On this target, a SLAP domain-containing protein from Alkalibacillus, the binder covers a surface made of a helix end, the partly hydrophobic loop that follows it, neighbouring strands and an acidic loop from later in the chain. The binder is a 125-residue nanobody. Everything said here about structure and binding comes from computed predictions, not measurements.

Target sequence: MQRLMFEPKWDKTIADQDRKWIKAQFNQLIFADDSSIQFTILKHAYNHRNHLLVTVLIHNLSDQPVRLDSTIIDWANQATGTFTVPIDIQAKHSMPWTFIFTDYKTPIDEDDELVIRGWCKKS

Starting nanobody: QVQLVETGGGLVQAGGSLRLSCAASGRTSSIDAMAWFRQAPGTEREFVALINWGGSTAYADSVKGRFVISRDNDKNMAYLQMNSLKSEDTAIYYCGADLRRKGSRTVVKGSFLYWGQGTQVTVSS

Modelled complex:
């Protein structure tokens, strides 16, 4: 059974209204059989530096903990970035996270998928 | 637009089997997930089973091992084989469909856009 988790700093700082909203979004999801990492886009916004902030649920659908380290993530042809998430996402857990893209094409279509395209050079 | 029509409901004895069918018509090339939900009187509609375009499946815990969902993408059909039926399975069964944007998804939002009219399944003890 897939479960929701929060990264510790997120857990301490998130407003109750946002926590409830994220839980409601997660509870609407149906998880088909898979052993991969998947993303659900929750919302996007822009900061004062005009960077694109994309809040997602990162789903670890596998039976093993996963760490996203130097991971290349594409949002279709709209944006791409390389990201490191600082903790393991536990087996069969989903975790909210915000990816920040500095380069992107407008208008943003949230119906497009985020996909792991690969990893930057590492051992 | 997508239209969905369920067939195959009926009266069956406990321990028996039924096979439900869901036929999709209209703009069927945009469909990714097809799913079955059910609703008994006085309850909320509950998820039963889902299959996406790629063939990945999900089942509610209450039906795992007894129900099997399948689909025929060429005919735009989804099927629910219901085995070892119990009185608790009595409900109206609804077929739902969700649209595909950029491929097939294994994590699907359960608020589907399209629903059929439903087919009654009644399991007698």
């Amino acid at each position: 059974m897939q479960r929701l988790m929060f990264e510790p700093k997120w857990d301490k700082t998130i407003a109750d209204q946002d926590r409830k909203w994220i839980k409601a979004q997660f509870n609407q999801l149906i998880f088909a059989d898979d052993s991969s990492i998947q993303f659900t886009i929750l919302k996007h916004a822009y900061n004062h530096r005009n960077h694109l902030l994309v809040t997602v649920l990162i789903h670890n659908l596998s039976d093993q903990p996963v760490r996203l380290d130097s991971t290349i993530i594409d949002w279709a042809n709209q944006a791409t970035g390389t990201f490191t998430v600082p903790i393991d996402i536990q087996a069969k857990h989903s975790m909210p996270w915000t990816f920040i893209f500095t380069d992107y094409k407008t208008p943003i279509d949230e119906d497009d998928e985020l996909v792991i395209r690969g990893w930057c050079k590492k051992s | 637009q997508v239209q969905l029509v369920e067939t195959g409901g009926g009266l069956v004895q406990a321990g028996g089997s039924l096979r439900l069918s869901c036929a999709a018509s209209g703009r069927t090339s945009s469909i990714d997930a097809m799913a079955w939900f059910r609703q008994a009187p006085g309850t909320e509609r509950e998820f039963v089973a889902l299959i996406n375009w790629g063939g990945s499946t999900a089942y509610a815990d209450s039906v795992k091992g007894r129900f099997v969902i399948s689909r025929d993408n060429d005919k735009n059909m989804a099927y629910l084989q219901m085995n070892s039926l119990k009185s608790e399975d009595t409900a109206i069964y609804y077929c739902g469909a969700d649209l595909r944007r950029k491929g097939s998804r294994t994590v699907v939002k359960g608020s589907f856009l399209y629903w059929g009219q439903g087919t009654q399944v009644t399991v007698s003890s």

Numbering is sequential along each chain, not by an antibody scheme. The starting nanobody is the initial working design, against which candidates are compared until one replaces it.

The first candidate is Leu50Tyr + Ser56Met + Lys102Arg + Val108Met. In CDR2, Leu50 rests on target Ile30, and Ser56 grazes target Ala32 and Asp33. In CDR3, Lys102 forms a salt bridge with target Asp112, and Val108 has a backbone hydrogen bond with target Ile30. The predicted call is much reduced binding. No reliable pose emerges, and no single swap can be blamed.

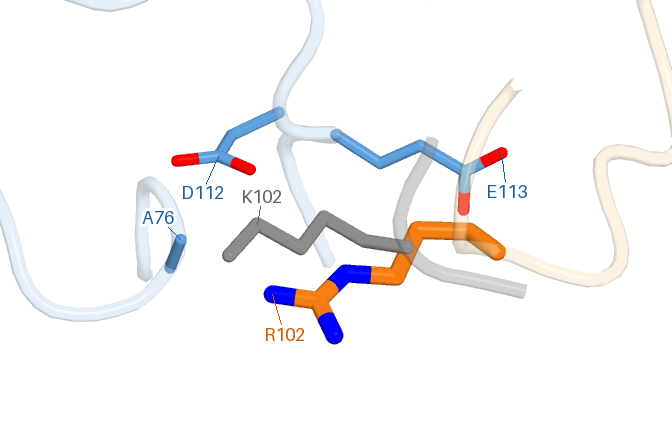
Lys102Arg near target Ala76, Asp112 and Glu113, with the old side chain gray, the new one orange and target residues blue. Only one of the repeated predictions is pictured each time, with dashes for its possible hydrogen bonds; the discussion ignores those that don't recur across predictions.

Ile31Leu + Ser104Thr changes a CDR1 and a CDR3 residue, neither in steady contact with the target. The binder bearing them is predicted to underperform the working design badly. Its placement is uncertain, which the contacts do not explain.

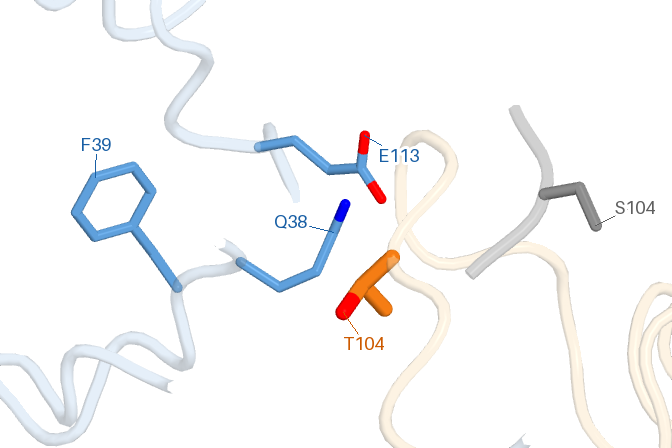
Ser104Thr, overlaid on the earlier pose, with target Gln38, Phe39 and Glu113.

Ser104Pro changes that same CDR3 serine alone. Benchmarked against the working design, it ranks far lower for predicted binding, with no dependable pose. Proline restricts the backbone and removes its amide hydrogen, so it may disturb the loop's shape even without touching the target.

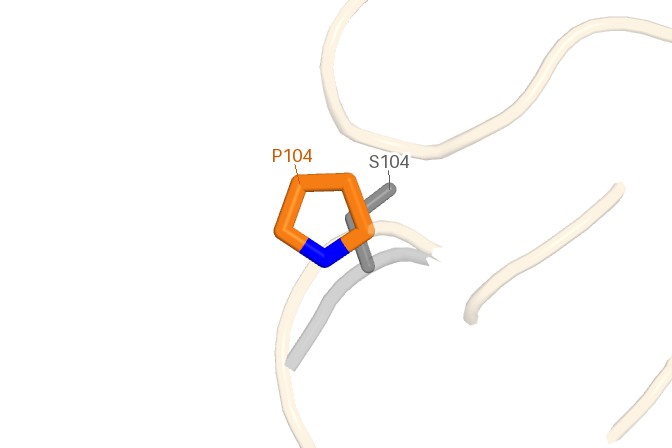
Ser104Pro, with no target residue near enough to draw.

Arg101Phe + Lys102Leu replaces the CDR3 residues that form salt bridges with target Asp111 and Asp112. Binding is predicted to fall sharply. The complex is unresolved, plausibly because two hydrophobic side chains cannot pair with an acidic loop.

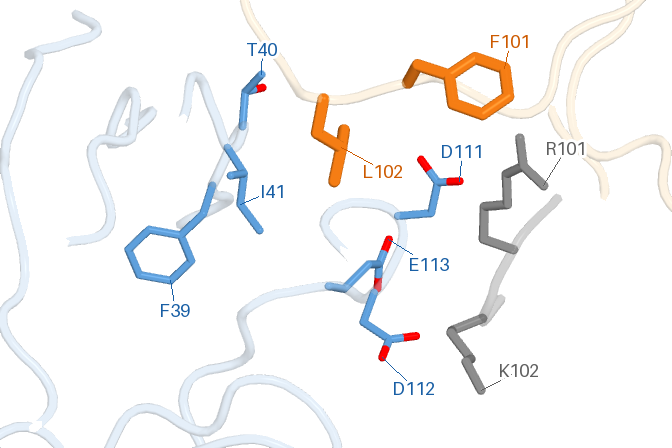
Arg101Phe + Lys102Leu, overlaid on the earlier pose, with target Asp111, Asp112 and Glu113.

Ser56Val + Gly110Asp alters the serine beside target Ala32 and Asp33, and a CDR3 glycine whose backbone bonds to that of target Gln28. This binder is expected to do far worse than the working design, and it finds no clear pose. Added negative charge may suit this acidic target poorly, though neither swap is isolated.

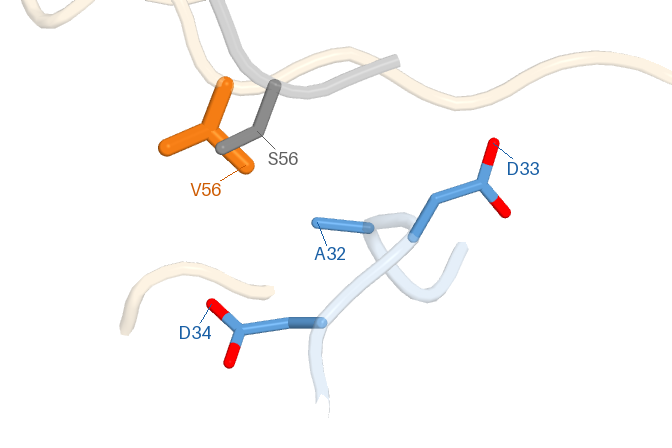
Ser56Val beside target Ala32, Asp33 and Asp34.

Leu50Ile + Ser111Trp changes the leucine on target Ile30 and a CDR3 serine that brushes target Gln28. Against the working design, its computed binding ranks far lower. With no trustworthy pose, tryptophan's bulk and isoleucine's different branching both remain suspects.

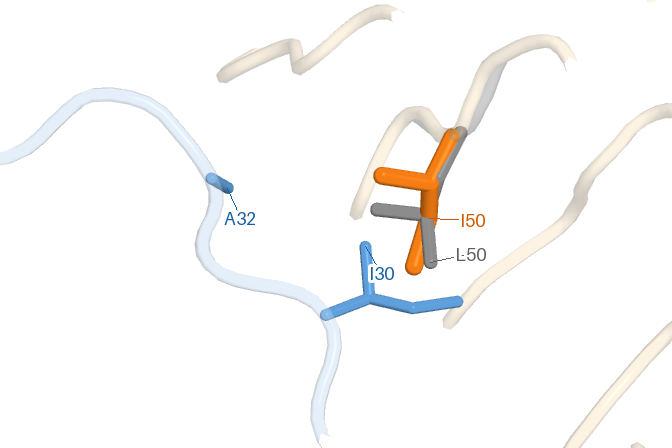
Leu50Ile, overlaid on the earlier pose, with target Ile30 and Ala32.

Thr106Ser + Val107Met + Val108Met + Ser111Leu reworks CDR3. Thr106 hydrogen-bonds to target Ala32 and Asp34, while Val107 sits in a mostly hydrophobic patch of target Leu29, Phe31, Gln38, His59 and Leu61. Val108 bonds to the backbone of target Ile30, and Ser111 skims target Gln28. The prediction is a large loss of binding. No pose is convincing, perhaps because three larger side chains crowd a closely fitted segment.

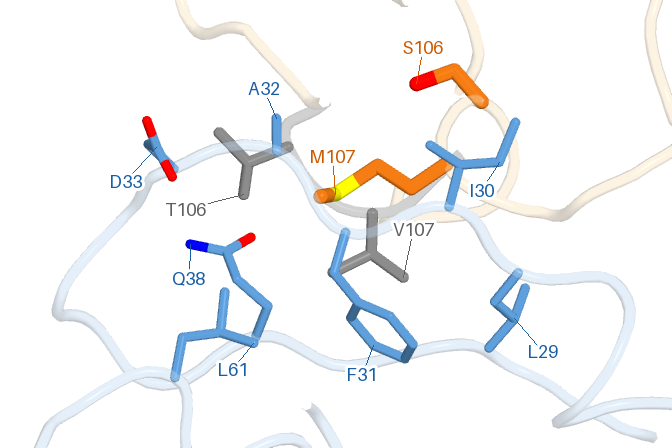
Thr106Ser + Val107Met, overlaid on the earlier pose, with target Leu29 to Asp33, Gln38 and Leu61.

Leu50Val + Ser56Gly shrinks two CDR2 residues that lie along target Ile30, Ala32 and Asp33. The resulting binder falls far short of the working design in the prediction. Its pose is undetermined; less cover for target Ile30 or a looser CDR2 could be responsible.

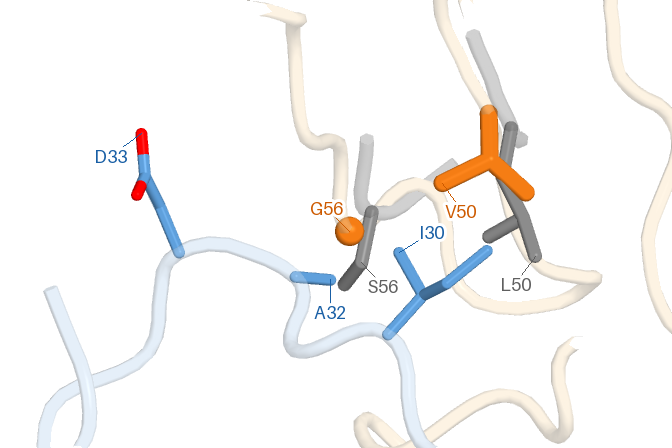
Leu50Val + Ser56Gly near target Ile30, Ala32 and Asp33.

Val107Ser changes only the valine in the target's hydrophobic patch. It ranks far below the working design for predicted binding and has no reliable placement. A small polar side chain probably leaves the patch uncovered, suggesting that it needs a nonpolar occupant.

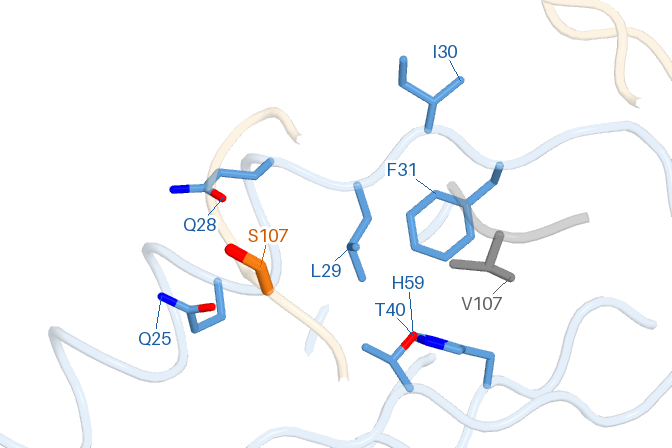
Val107Ser, overlaid on the earlier pose, with target Leu29, Phe31 and His59.

Ser56Asp + Lys102His + Val107Ala + Phe112Tyr alters the serine near target Asp33, the lysine paired with target Asp112, the valine in the patch and a CDR3 phenylalanine that grazes target Ile30. The predicted verdict is much weaker binding. No pose settles, and lost positive charge, an acid beside an acid and an underfilled patch could each contribute.

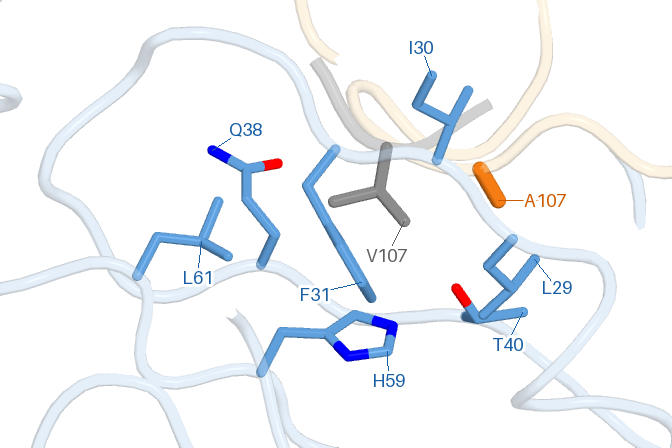
Val107Ala facing target Leu29, Phe31, Gln38, His59 and Leu61.

Thr57Lys + Ser111Thr changes a CDR2 threonine whose backbone bonds to that of target Asp33, and the serine brushing target Gln28. The binder bearing them is predicted to outperform the working design, and replaces it. Lys57 keeps the backbone bond and Thr111 the light touch, so the contacts do not explain the gain. Extra positive charge near an acidic surface may help.

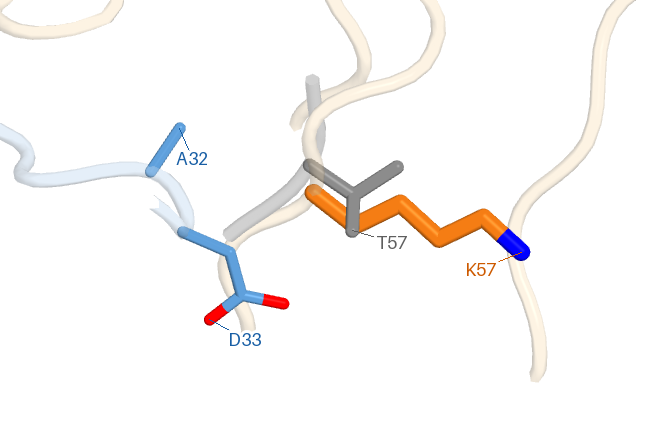
Thr57Lys beside target Ala32 and Asp33.

Asp98Thr + Thr106Pro + Val107Tyr + Gly110Thr again centres on CDR3. Asp98 has no steady partner, Thr106 bonds to target Ala32 and Asp34, Val107 fills the patch, and Gly110 bonds to target Gln28. Benchmarked against the working design, the variant ranks higher for predicted binding, and all four swaps carry forward.

The pose shifts. Pro106 now lies against target Leu29, Phe31, Gln38 and His59, and Tyr107 takes over Val108's backbone bond with target Ile30. Neither new threonine makes steady contact, while the backbone of binder Gly103 gains a bond to target Glu113. The loop seems to slide by one residue, with proline's compact nonpolar ring doing valine's former job, though no swap earns the credit alone.

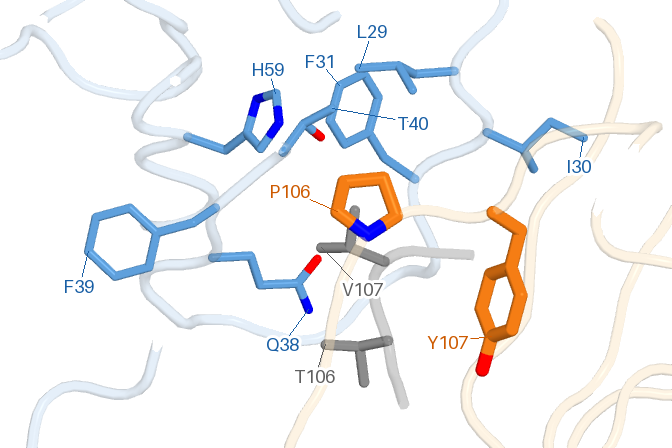
Thr106Pro + Val107Tyr, with the old binder overlaid on the new pose, near target Leu29, Ile30, Phe31, Gln38 and His59.

Ser56Gly + Lys57Thr + Arg105Lys + Tyr107Glu changes two CDR2 residues next to target Asp33, the CDR3 arginine that engages target Asp111 and Glu113, and the tyrosine bonded to target Ile30. The predicted call is a steep drop in binding. No credible pose remains. The swaps lower the net positive charge and put an acid by a hydrophobic stretch, and either could hurt.

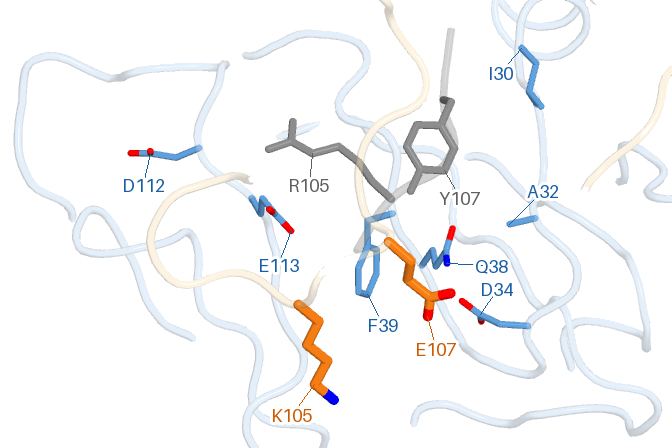
Arg105Lys + Tyr107Glu, overlaid on the earlier pose, with target Ile30, Ala32, Asp112 and Glu113.

In Leu50Phe + Ser56Arg + Arg101Met + Gly103Ala, the outgoing residues mostly make light contacts: Leu50 with target Ile30 and Ala32, Ser56 with target Ala32 to Asp34, and Arg101 with target Glu113, to which Gly103 also hydrogen-bonds. This binder is predicted to trail the working design by a wide margin. Yet Phe50 leans on target Ile30, Arg56 engages target Asp33, and binder Arg105 gains contacts along the acidic loop. Met101 has no steady partner and Ala103 loses the hydrogen bond, which may matter, but the contacts do not account for so large a decline.

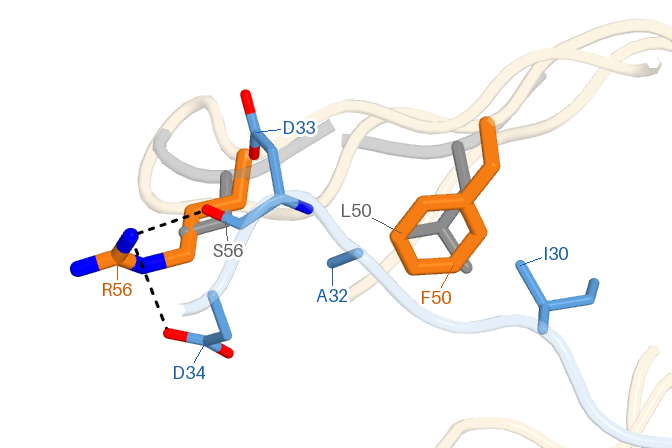
Leu50Phe + Ser56Arg with target Ile30, Ala32, Asp33 and Asp34.

Ser56Arg + Lys57Leu + Tyr107Asn + Val108Asp replaces the CDR2 pair by target Asp33, the tyrosine bonded to target Ile30 and the valine now resting on target Gln28. Its modelled binding ranks far below the working design's. The pose is uncertain, possibly because CDR3 turns more polar where it follows the target's hydrophobic stretch.

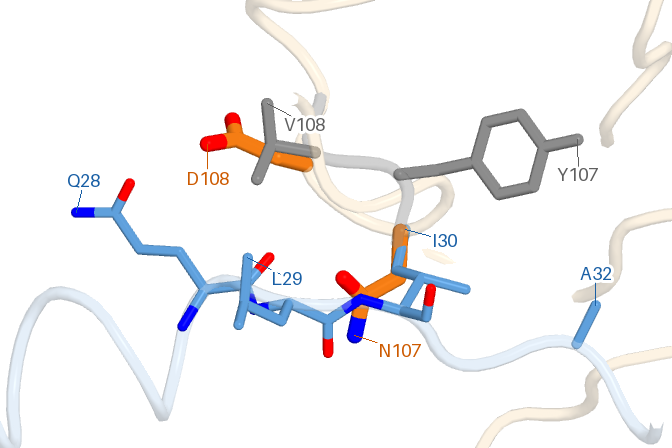
Tyr107Asn + Val108Asp, overlaid on the earlier pose, with target Gln28, Leu29, Ile30 and Ala32.

Ser104Arg changes a serine that, in the shifted pose, touches and hydrogen-bonds to target Gln38. The prediction is enhanced binding, and this becomes the working design. Arg104 forms a salt bridge with target Asp33, and its backbone bonds to target Glu113 in place of Gly103's. Binder Lys102 also gains a salt bridge with target Asp109. Arginine's length and charge probably let it link the target's two loops, something the threonine and proline tried in the earlier pose could not offer.

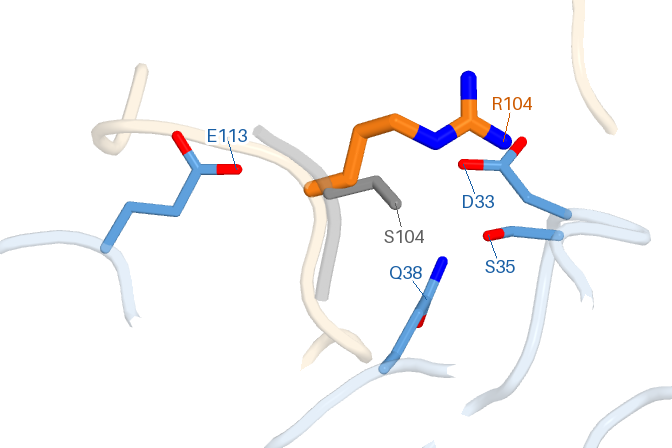
Ser104Arg among target Asp33, Ser35, Gln38 and Glu113.

Tyr107Asn alone replaces the tyrosine that bonds to the backbone of target Ile30 and lies on target Ala32. The binder bearing it is expected to underperform the working design severely, and no firm pose is found. Asparagine could make the same backbone bond, so the ring's nonpolar surface probably matters, consistent with both earlier polar replacements of this tyrosine.

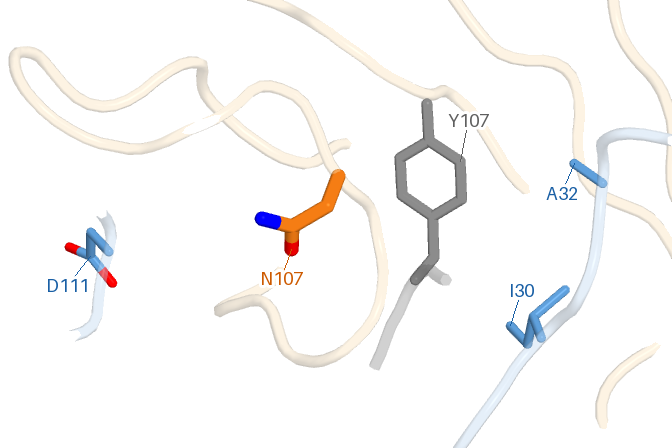
Tyr107Asn, overlaid on the earlier pose, with target Ile30, Ala32 and Asp111.

Pro106Trp changes the proline seated against target Leu29, Phe31, Gln38 and His59. Compared with the working design, it ranks far lower for predicted binding. Tryptophan keeps those contacts and reaches target Phe39 and Thr40, and new polar contacts appear elsewhere, but binder Lys102 loses its salt bridges with target Asp109 and Asp112. The larger ring may displace CDR3 enough to cost more than it adds.

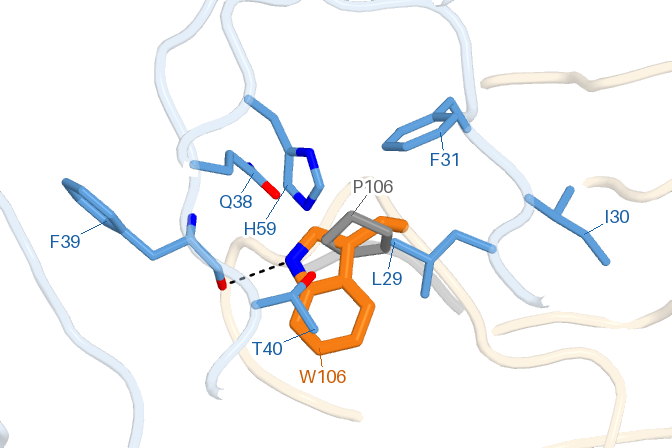
Pro106Trp against target Leu29, Phe31, Gln38, Phe39, Thr40 and His59.

The best design overall carries Thr57Lys + Asp98Thr + Ser104Arg + Thr106Pro + Val107Tyr + Gly110Thr + Ser111Thr. Its predicted binding is far better than the starting nanobody's, and its interface is modelled with confidence.

Final nanobody: QVQLVETGGGLVQAGGSLRLSCAASGRTSSIDAMAWFRQAPGTEREFVALINWGGSKAYADSVKGRFVISRDNDKNMAYLQMNSLKSEDTAIYYCGATLRRKGRRPYVKTTFLYWGQGTQVTVSS

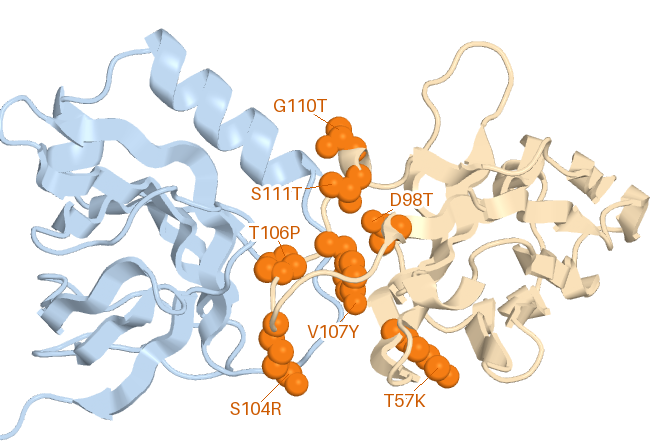
The final complex, with the target pale blue, the binder pale orange and side chains that differ from the start as orange spheres.

The predictions favor a compact nonpolar side chain in the target's Leu29, Phe31, Gln38 and His59 patch, supplied here by binder Pro106. Beside it they favor a ring such as binder Tyr107 over target Ala32, with binder Phe47 and Leu50 covering target Ile30. Backbone bonds from binder Tyr107 and Lys109 to target Ile30 and Gln28 align the loop.

Around that core, they favor long basic side chains: binder Lys102 for target Asp109 and Asp112, Arg104 for target Asp33, and Arg105 for the backbone of the acidic loop. They disfavor a small polar or very bulky occupant of the patch and a polar replacement for Tyr107. Less certainly, since those swaps come in groups, they also disfavor adding acids or removing basic residues from CDR3. Extra contacts alone are a poor guide, particularly when they cost the salt bridges.